User: The target is the molybdopterin synthase catalytic subunit from Pseudomonadota.

Target sequence: MRILTTALDPAALTAELVNDRAHSQGALVTFVGMVRDLTNNPVTAMQLEHYPGMTEKSLTAIIGRARARWPLGQVLIAHRVGMLHPGEPIVFVGVTGSHRREAFAACEFLMDYLKTEAPFWKKEFTPEGERWVEAKQSDDEAAKRWRAARQQQQ

Starting binder: SEFRERIERQLEIFEDFLEEMPDPEREKEHLERIASKTGGSEEFREFLRKALEIYEKHLERRRRQQ

Predicted complex (target, then binder):
């Protein structure tokens, strides 16, 4: 796992997973969370705070729980902290496995636990000022992504 | 109340982090710096307050064991 103060590069992280022949498996699943870049979005910037040391331990524990449930190859979580802008990647989760079902399930599991257990706190900036985001807004964003994923099966 | 359970889970992870911590005095300074830097959401401030209480008890326990 990685905590980054610089821009995530999902393409480079995906290439690392594909090119690691020692852990090569039959499936690779990735998820990328991004700062929403919508025309009507008043948010101009976002700051992510975390607790160094504890964040890493939390993510490592979440990965360990996924490995206890599924036989996985590689598991990579890279999470940005600091200042971000609309369209920037926030989080990358990459999972390899022998079969797609395990890789998909583990990827979803990692995101669900990351959002509820990892110590990240979000401040949003708008033309009117700045505010810390309360946890309930993240539940709404998770529900929206669930709907979007179902529609993409077509 | 809605974030209380989330804070409790985060504090459990924090307690495990403290047990593995090699330099507890340096980490206290780090936690205090984080607390002074952000101002924070209500959830974040509540987490920090409780974490500092746990941390002080941990330091006192280590001093008695010296």
């Amino acid at each position: 796992m990685r905590i980054l103060t610089t821009a995530l590069d999902p393409a480079a992280l995906t290439a690392e997973l594909v090119n690691d022949r020692a852990h090569s498996q039959g499936a690779l699943v990735t998820f990328v969370g991004m700062v929403r870049d919508l025309t009507n979005n008043p948010v101009t910037a976002m700051q992510l705070e975390h607790y160094p040391g504890m964040t890493e331990k939390s993510l490592t524990a979440i990965i360990g729980r996924a490995r206890a449930r599924w036989p996985l190859g590689q598991v990579l979580i890279a999470h940005r902290v600091g200042m971000l802008h609309p369209g920037e990647p926030i989080v990358f989760v990459g999972v390899t496995g022998s079969h797609r079902r395990e890789a998909f399930a583990a990827c979803e599991f990692l995101m669900d636990y990351l959002k509820t257990e990892a110590p990240f706190w979000k401040k949003e900036f708008t033309p009117e000022g700045e505010r810390w985001v309360e946890a309930k807004q993240s539940d709404d964003e998770a529900a929206k992504r669930w709907r979007a994923a179902r529609q993409q099966q077509q | 109340s809605e974030f209380r359970e989330r804070i409790e889970r985060q504090l459990e992870i924090f307690e495990d982090f403290l047990e593995e911590m090699p330099d507890p005095e340096r980490e206290k300074e780090h936690l205090e710096r984080i607390a002074s830097k952000t101002g924070g959401s209500e959830e974040f401030r509540e987490f920090l307050r409780k974490a500092l209480e746990i941390y002080e008890k941990h330091l006192e326990r280590r001093r008695r064991q010296q």

Reply: Every structure and outcome here is a computed prediction, untested by experiment.

User: What happens with E2A, Q10E, E20F and L31V together in the binder?

Reply: E2 has no steady partner, and Q10 grazes the target's M54, E117, A118, P119 and W121. E20 forms a salt bridge with target K57, and L31 rests against target Y51. This design is expected to be a weaker binder than the start, and its placement is uncertain. Losing the salt bridge or adding an acid near E117 could contribute, but the four swaps can't be separated. The starting binder remains the current lead.

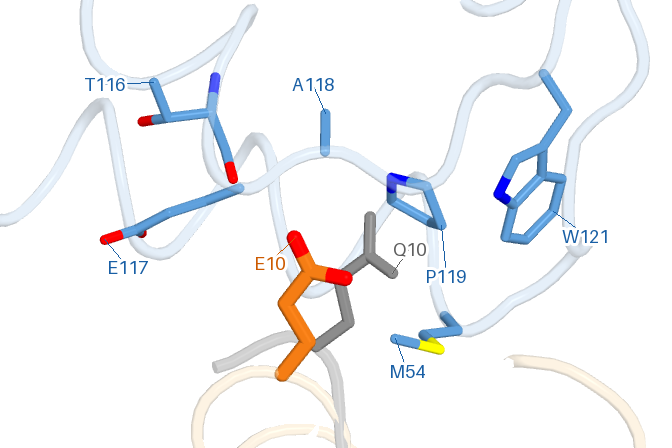
Q10E near target M54, E117 and W121, with the old side chain gray, the new one orange and target residues blue. These views use one predicted model apiece and draw its polar contacts as dashes; the text counts only contacts that most of the models share.

User: What about F14N?

Reply: F14, in the binder's first helix, lies against target Y51 and M54. Predicted binding is reduced, with no reliable placement. A small polar amide probably can't replace a ring on this hydrophobic patch, so F14 stays.

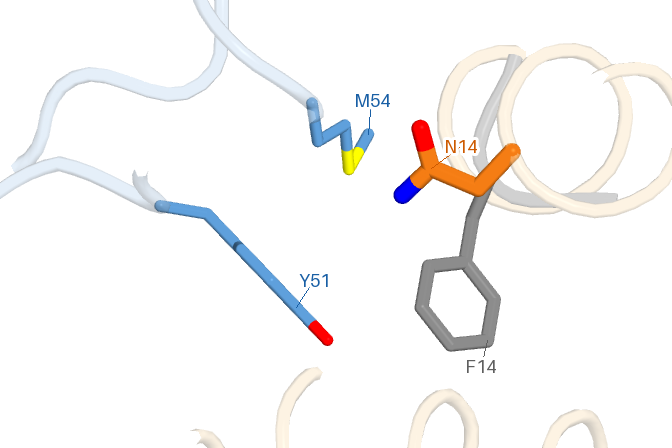
F14N beside target Y51 and M54.

User: And G40S?

Reply: G40, in a binder loop, only brushes target W132. Predicted binding is essentially unchanged. Serine brushes W132 too, while binder H30 gains contact with target Y51 and binder K37 pairs with target E49. A small side chain seems tolerated, but the swap isn't kept.

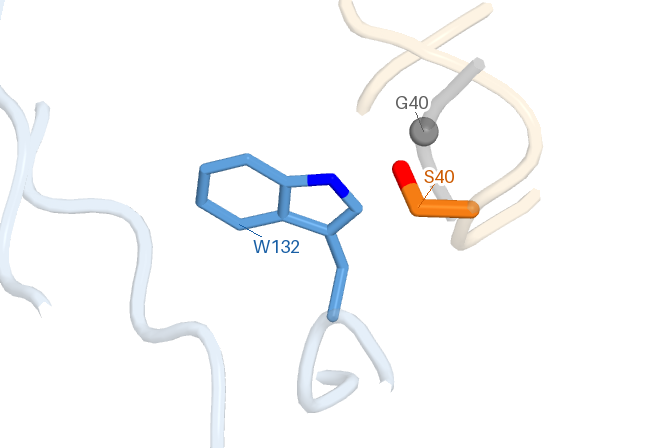
G40S next to target W132.

User: What does Q10K do?

Reply: Q10, in the first helix, makes only glancing contacts around target E117. The swap is expected to enhance affinity. K10 hydrogen bonds to the backbone of target T116, and its positive charge may suit the nearby E117. Binder E2 now meets target D140 and K144, while binder S41 leaves target W132. This design becomes the current lead.

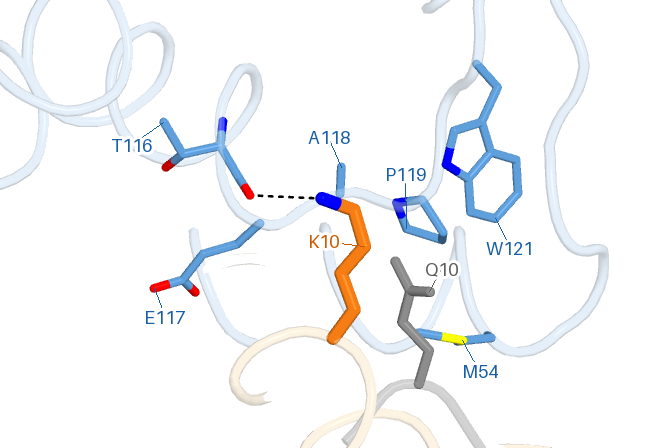
Q10K with target M54, T116, E117 and W121.

User: How about combining R9E, I13M, E27R and L31H?

Reply: R9 forms a salt bridge with target E117 and lies against the like-charged R147. I13 contacts target M54 and S58. E27 and L31 both touch target Y51, E27 with a hydrogen bond. Predicted binding is much weaker, and the binder can't be placed with confidence. Two charge reversals and altered hydrophobic contacts offer several possible causes, none of them isolated. All four are dropped.

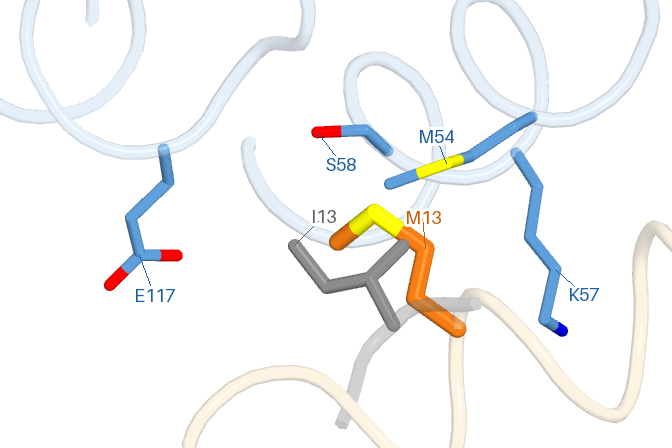
I13M among target M54, K57, S58 and E117.

User: What if the only swap is I13L?

Reply: I13 sits against M54 and S58 on a target helix. The design is predicted to bind more weakly. Leucine just skims target M54, K57, S58 and E117. The two side chains are the same size, so isoleucine's branching probably fits better, and it stays.

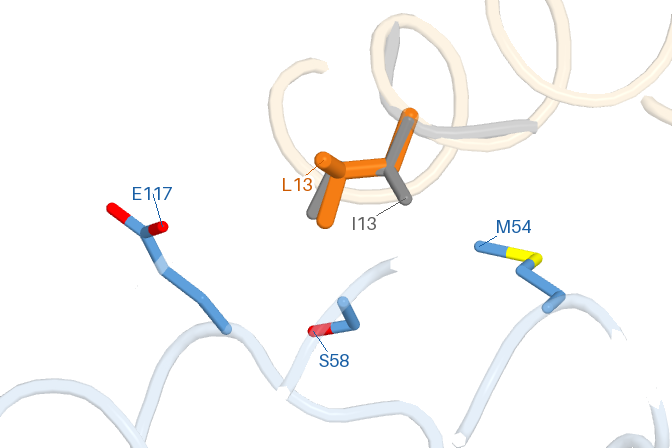
I13L facing target M54, S58 and E117.

User: What comes of R6A?

Reply: R6, in the first helix, touches target A135 and forms a salt bridge with target D140. The swap is expected to reduce affinity, and leaves the placement in doubt. Alanine has neither the reach nor the charge to pair with D140, a likely explanation. R6 is retained.

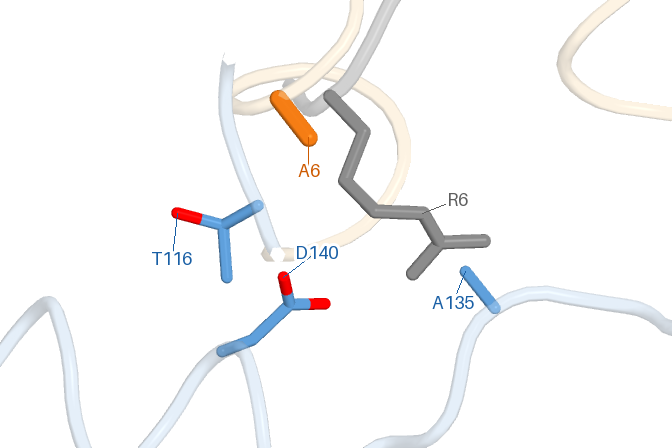
R6A near target T116, A135 and D140.

User: And G40M?

Reply: G40 still makes only light contact with target W132. Predicted binding is weaker. Methionine also just grazes W132, though binder G39 and S41 now engage it. Binder K10 and E42 lose their hydrogen bonds to target T116 and E134, and binder E43 comes close to E134, a like charge. Since serine is tolerated, the extra bulk may be shifting the loop. Glycine stays.

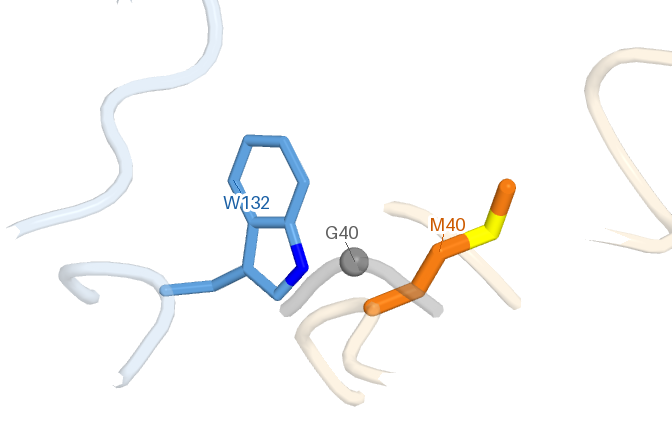
G40M alongside target W132.

User: How does F14E fare?

Reply: F14 covers target Y51 and M54. This design is expected to be a much weaker binder, with no dependable placement. Like asparagine, glutamate gives up the ring, and burying its charge would probably cost more still. The current lead holds.

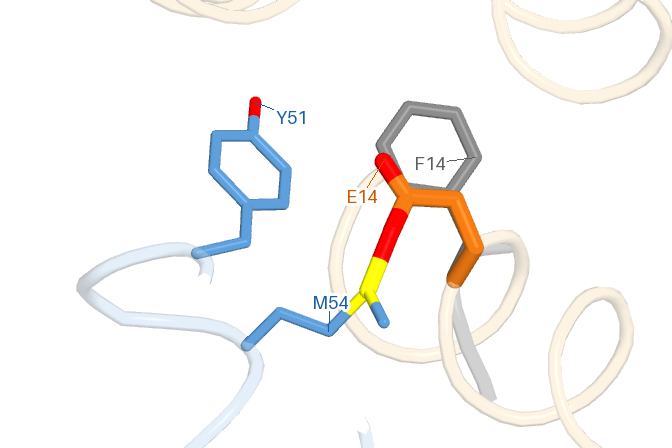
F14E at target Y51 and M54.

User: What about E42R?

Reply: E42, in the binder's third helix, hydrogen bonds through its backbone to target E134, with the two acids close together. Predicted binding stays about the same. Arginine keeps that bond and leans against E134. The backbone seems to matter more than the charge here, and the swap isn't adopted.

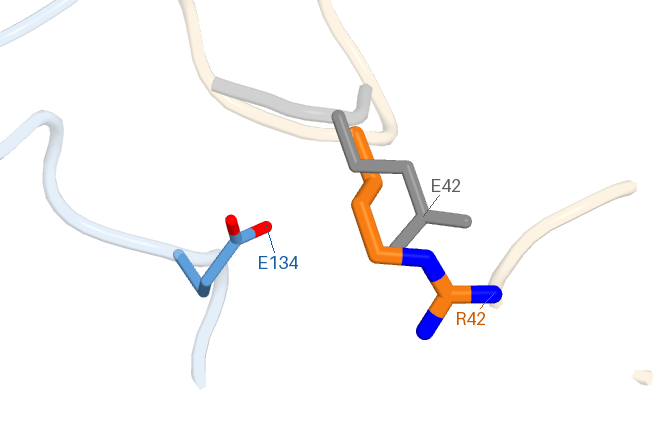
E42R next to target E134.

User: What does R9Q do?

Reply: R9 pairs with target E117 while touching target R147. Predicted binding is reduced, and the binder's position becomes uncertain. Glutamine removes any repulsion from R147 but also the salt bridge, which appears to count for more. R9 remains.

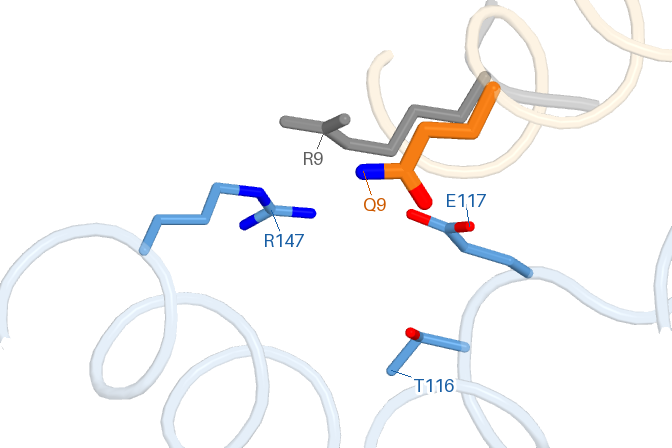
R9Q near target T116, E117 and R147.

User: And F17E?

Reply: F17, in the first helix, lies across target Y51, G53 and M54. The design is predicted to bind far more weakly and has no trustworthy placement. Glycine's lack of a side chain leaves a surface that a flat ring can cover, and a carboxylate probably suits it poorly. The swap is discarded.

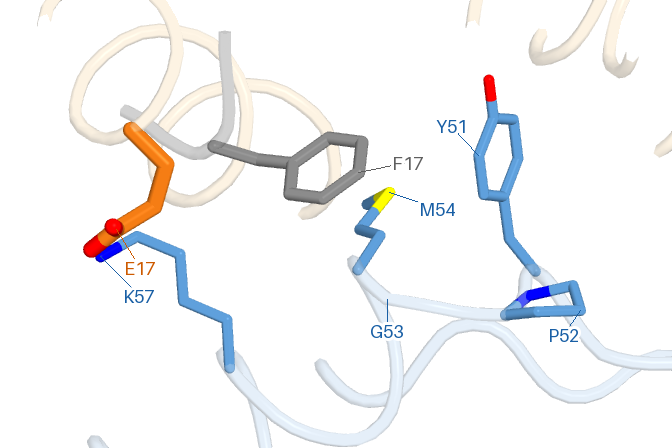
F17E over target Y51, G53 and M54.

User: What happens with E2L?

Reply: E2, at the start of the first helix, forms a salt bridge with target K144 but also presses against the acidic D140. Predicted binding is improved. Leucine touches D140 only lightly. Binder E5 gains a salt bridge with target R147, and binder R6 meets target T116, though K10 loses its hydrogen bond there. Relief from repulsion may outweigh the lost bonds. This design is now the current lead.

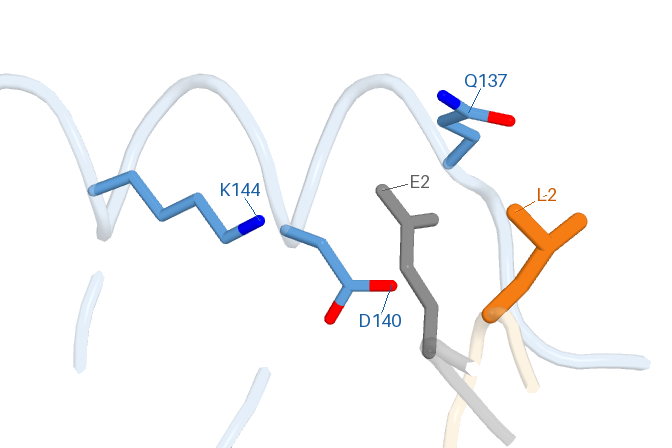
E2L with target Q137, D140 and K144.

User: How about F17Y?

Reply: F17 still rests on target Y51, G53 and M54. Predicted binding is about level with the current lead. Tyrosine keeps all three contacts, binder K10 regains its bond to target T116, and binder E20 settles against target K57. The ring seems to be what counts, with the hydroxyl adding little. The current lead keeps F17.

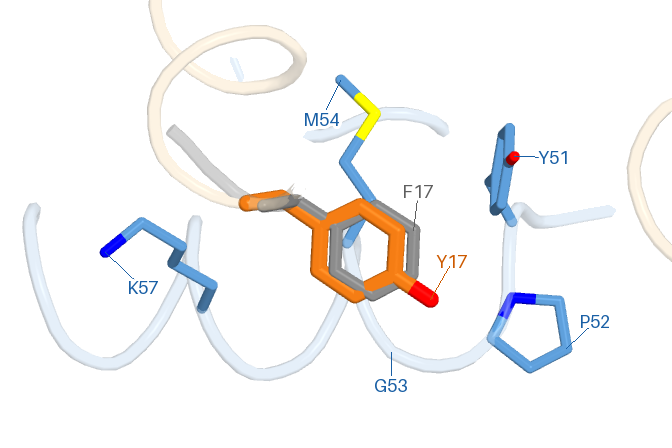
F17Y against target Y51, G53 and M54.

User: What about E43D?

Reply: E43, in the third helix, grazes target E134 and A135. This design is expected to be a stronger binder. D43 hydrogen bonds to target W121, while binder L2 gains contact with target K144 and binder F47 with target Y51. The shorter acid probably sits better to accept a bond from the tryptophan's NH. D43 joins the current lead.

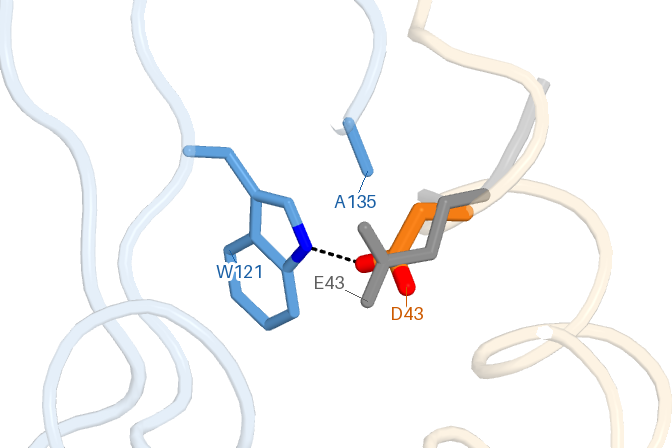
E43D near target W121 and A135.

User: And F44M?

Reply: F44, in the third helix, rests against W121 on a target strand. The design is predicted to bind more tightly. Methionine touches both W121 and target W132, suggesting that a flexible hydrophobic chain fits this pair of tryptophans better than a rigid ring. The swap is carried forward.

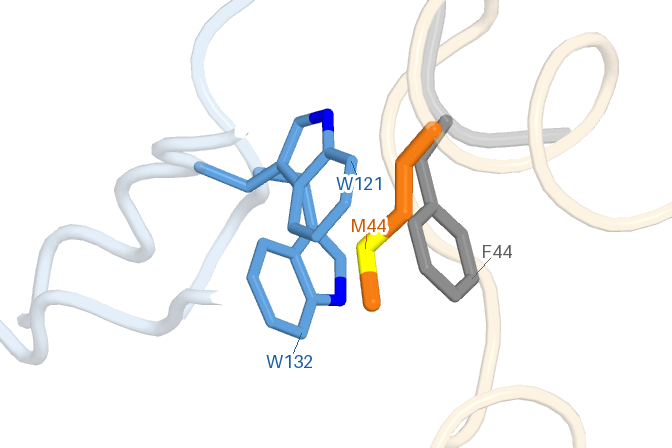
F44M with target W121 and W132.

User: What do F17Y, I34L, E42K and E60A do together?

Reply: F17 contacts target Y51, G53 and M54, and I34, in the second helix, touches Y51. E42 has its backbone bond to the like-charged target E134, and E60 has no steady partner. Predicted binding is stronger, so all four enter the current lead.

Y17 keeps G53 and M54 but leaves Y51, as does binder F47. L34 spans Y51 and target W121, K42 keeps the backbone bond, and A60 still has no partner. Binder R33 gains a salt bridge with target E49, and binder E20 and K37 gain contact with target K57 and W132, respectively. Earlier, F17Y and a positive charge at 42 each made little difference, so L34's wider reach is a plausible contributor, but no design isolates it.

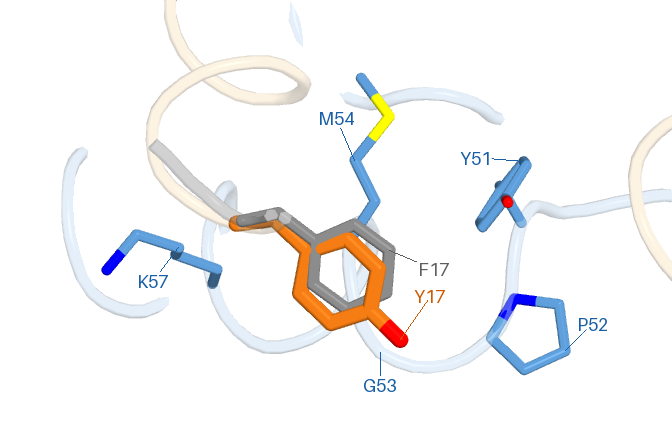
F17Y beside target G53 and M54.

User: Which design comes out best, and what does this target want from a binder?

Reply: The best is that last design, carrying E2L, Q10K, F17Y, I34L, E42K, E43D, F44M and E60A. Its interface is confidently modelled, and it is expected to be a much stronger binder than the start.

Final binder: SLFRERIERKLEIFEDYLEEMPDPEREKEHLERLASKTGGSKDMREFLRKALEIYEKHLARRRRQQ

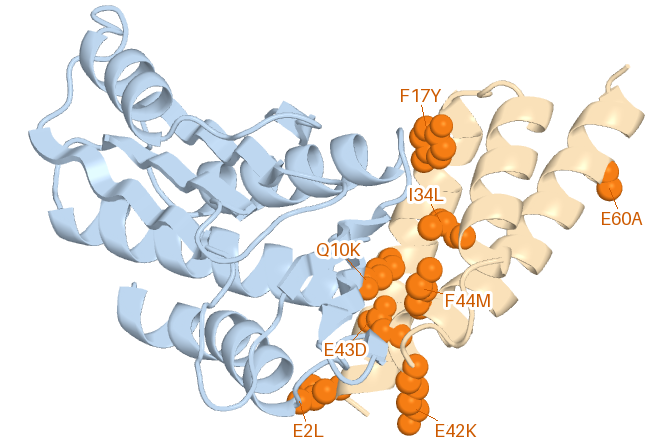
The whole final complex, with the target pale blue, the binder pale orange and side chains that differ from the start as orange spheres.

The predictions favor hydrophobic cover over the target's Y51, G53 and M54, with isoleucine at binder position 13, phenylalanine at 14, and phenylalanine or tyrosine at 17. At target W121 and W132, they favor methionine at binder position 44 and a short hydrogen-bonding acid at 43. Leucine at 34 links Y51 and W121, though its own contribution is unknown.

Near the target's acidic E117 and D140, they favor positive side chains at binder positions 6, 9 and 10, and leucine over glutamate at 2. Position 42 accepts either charge. They disfavor small polar or acidic residues at 14, an acid at 17, leucine at 13, loss of the arginine at 6 or 9, and a bulky side chain at loop position 40.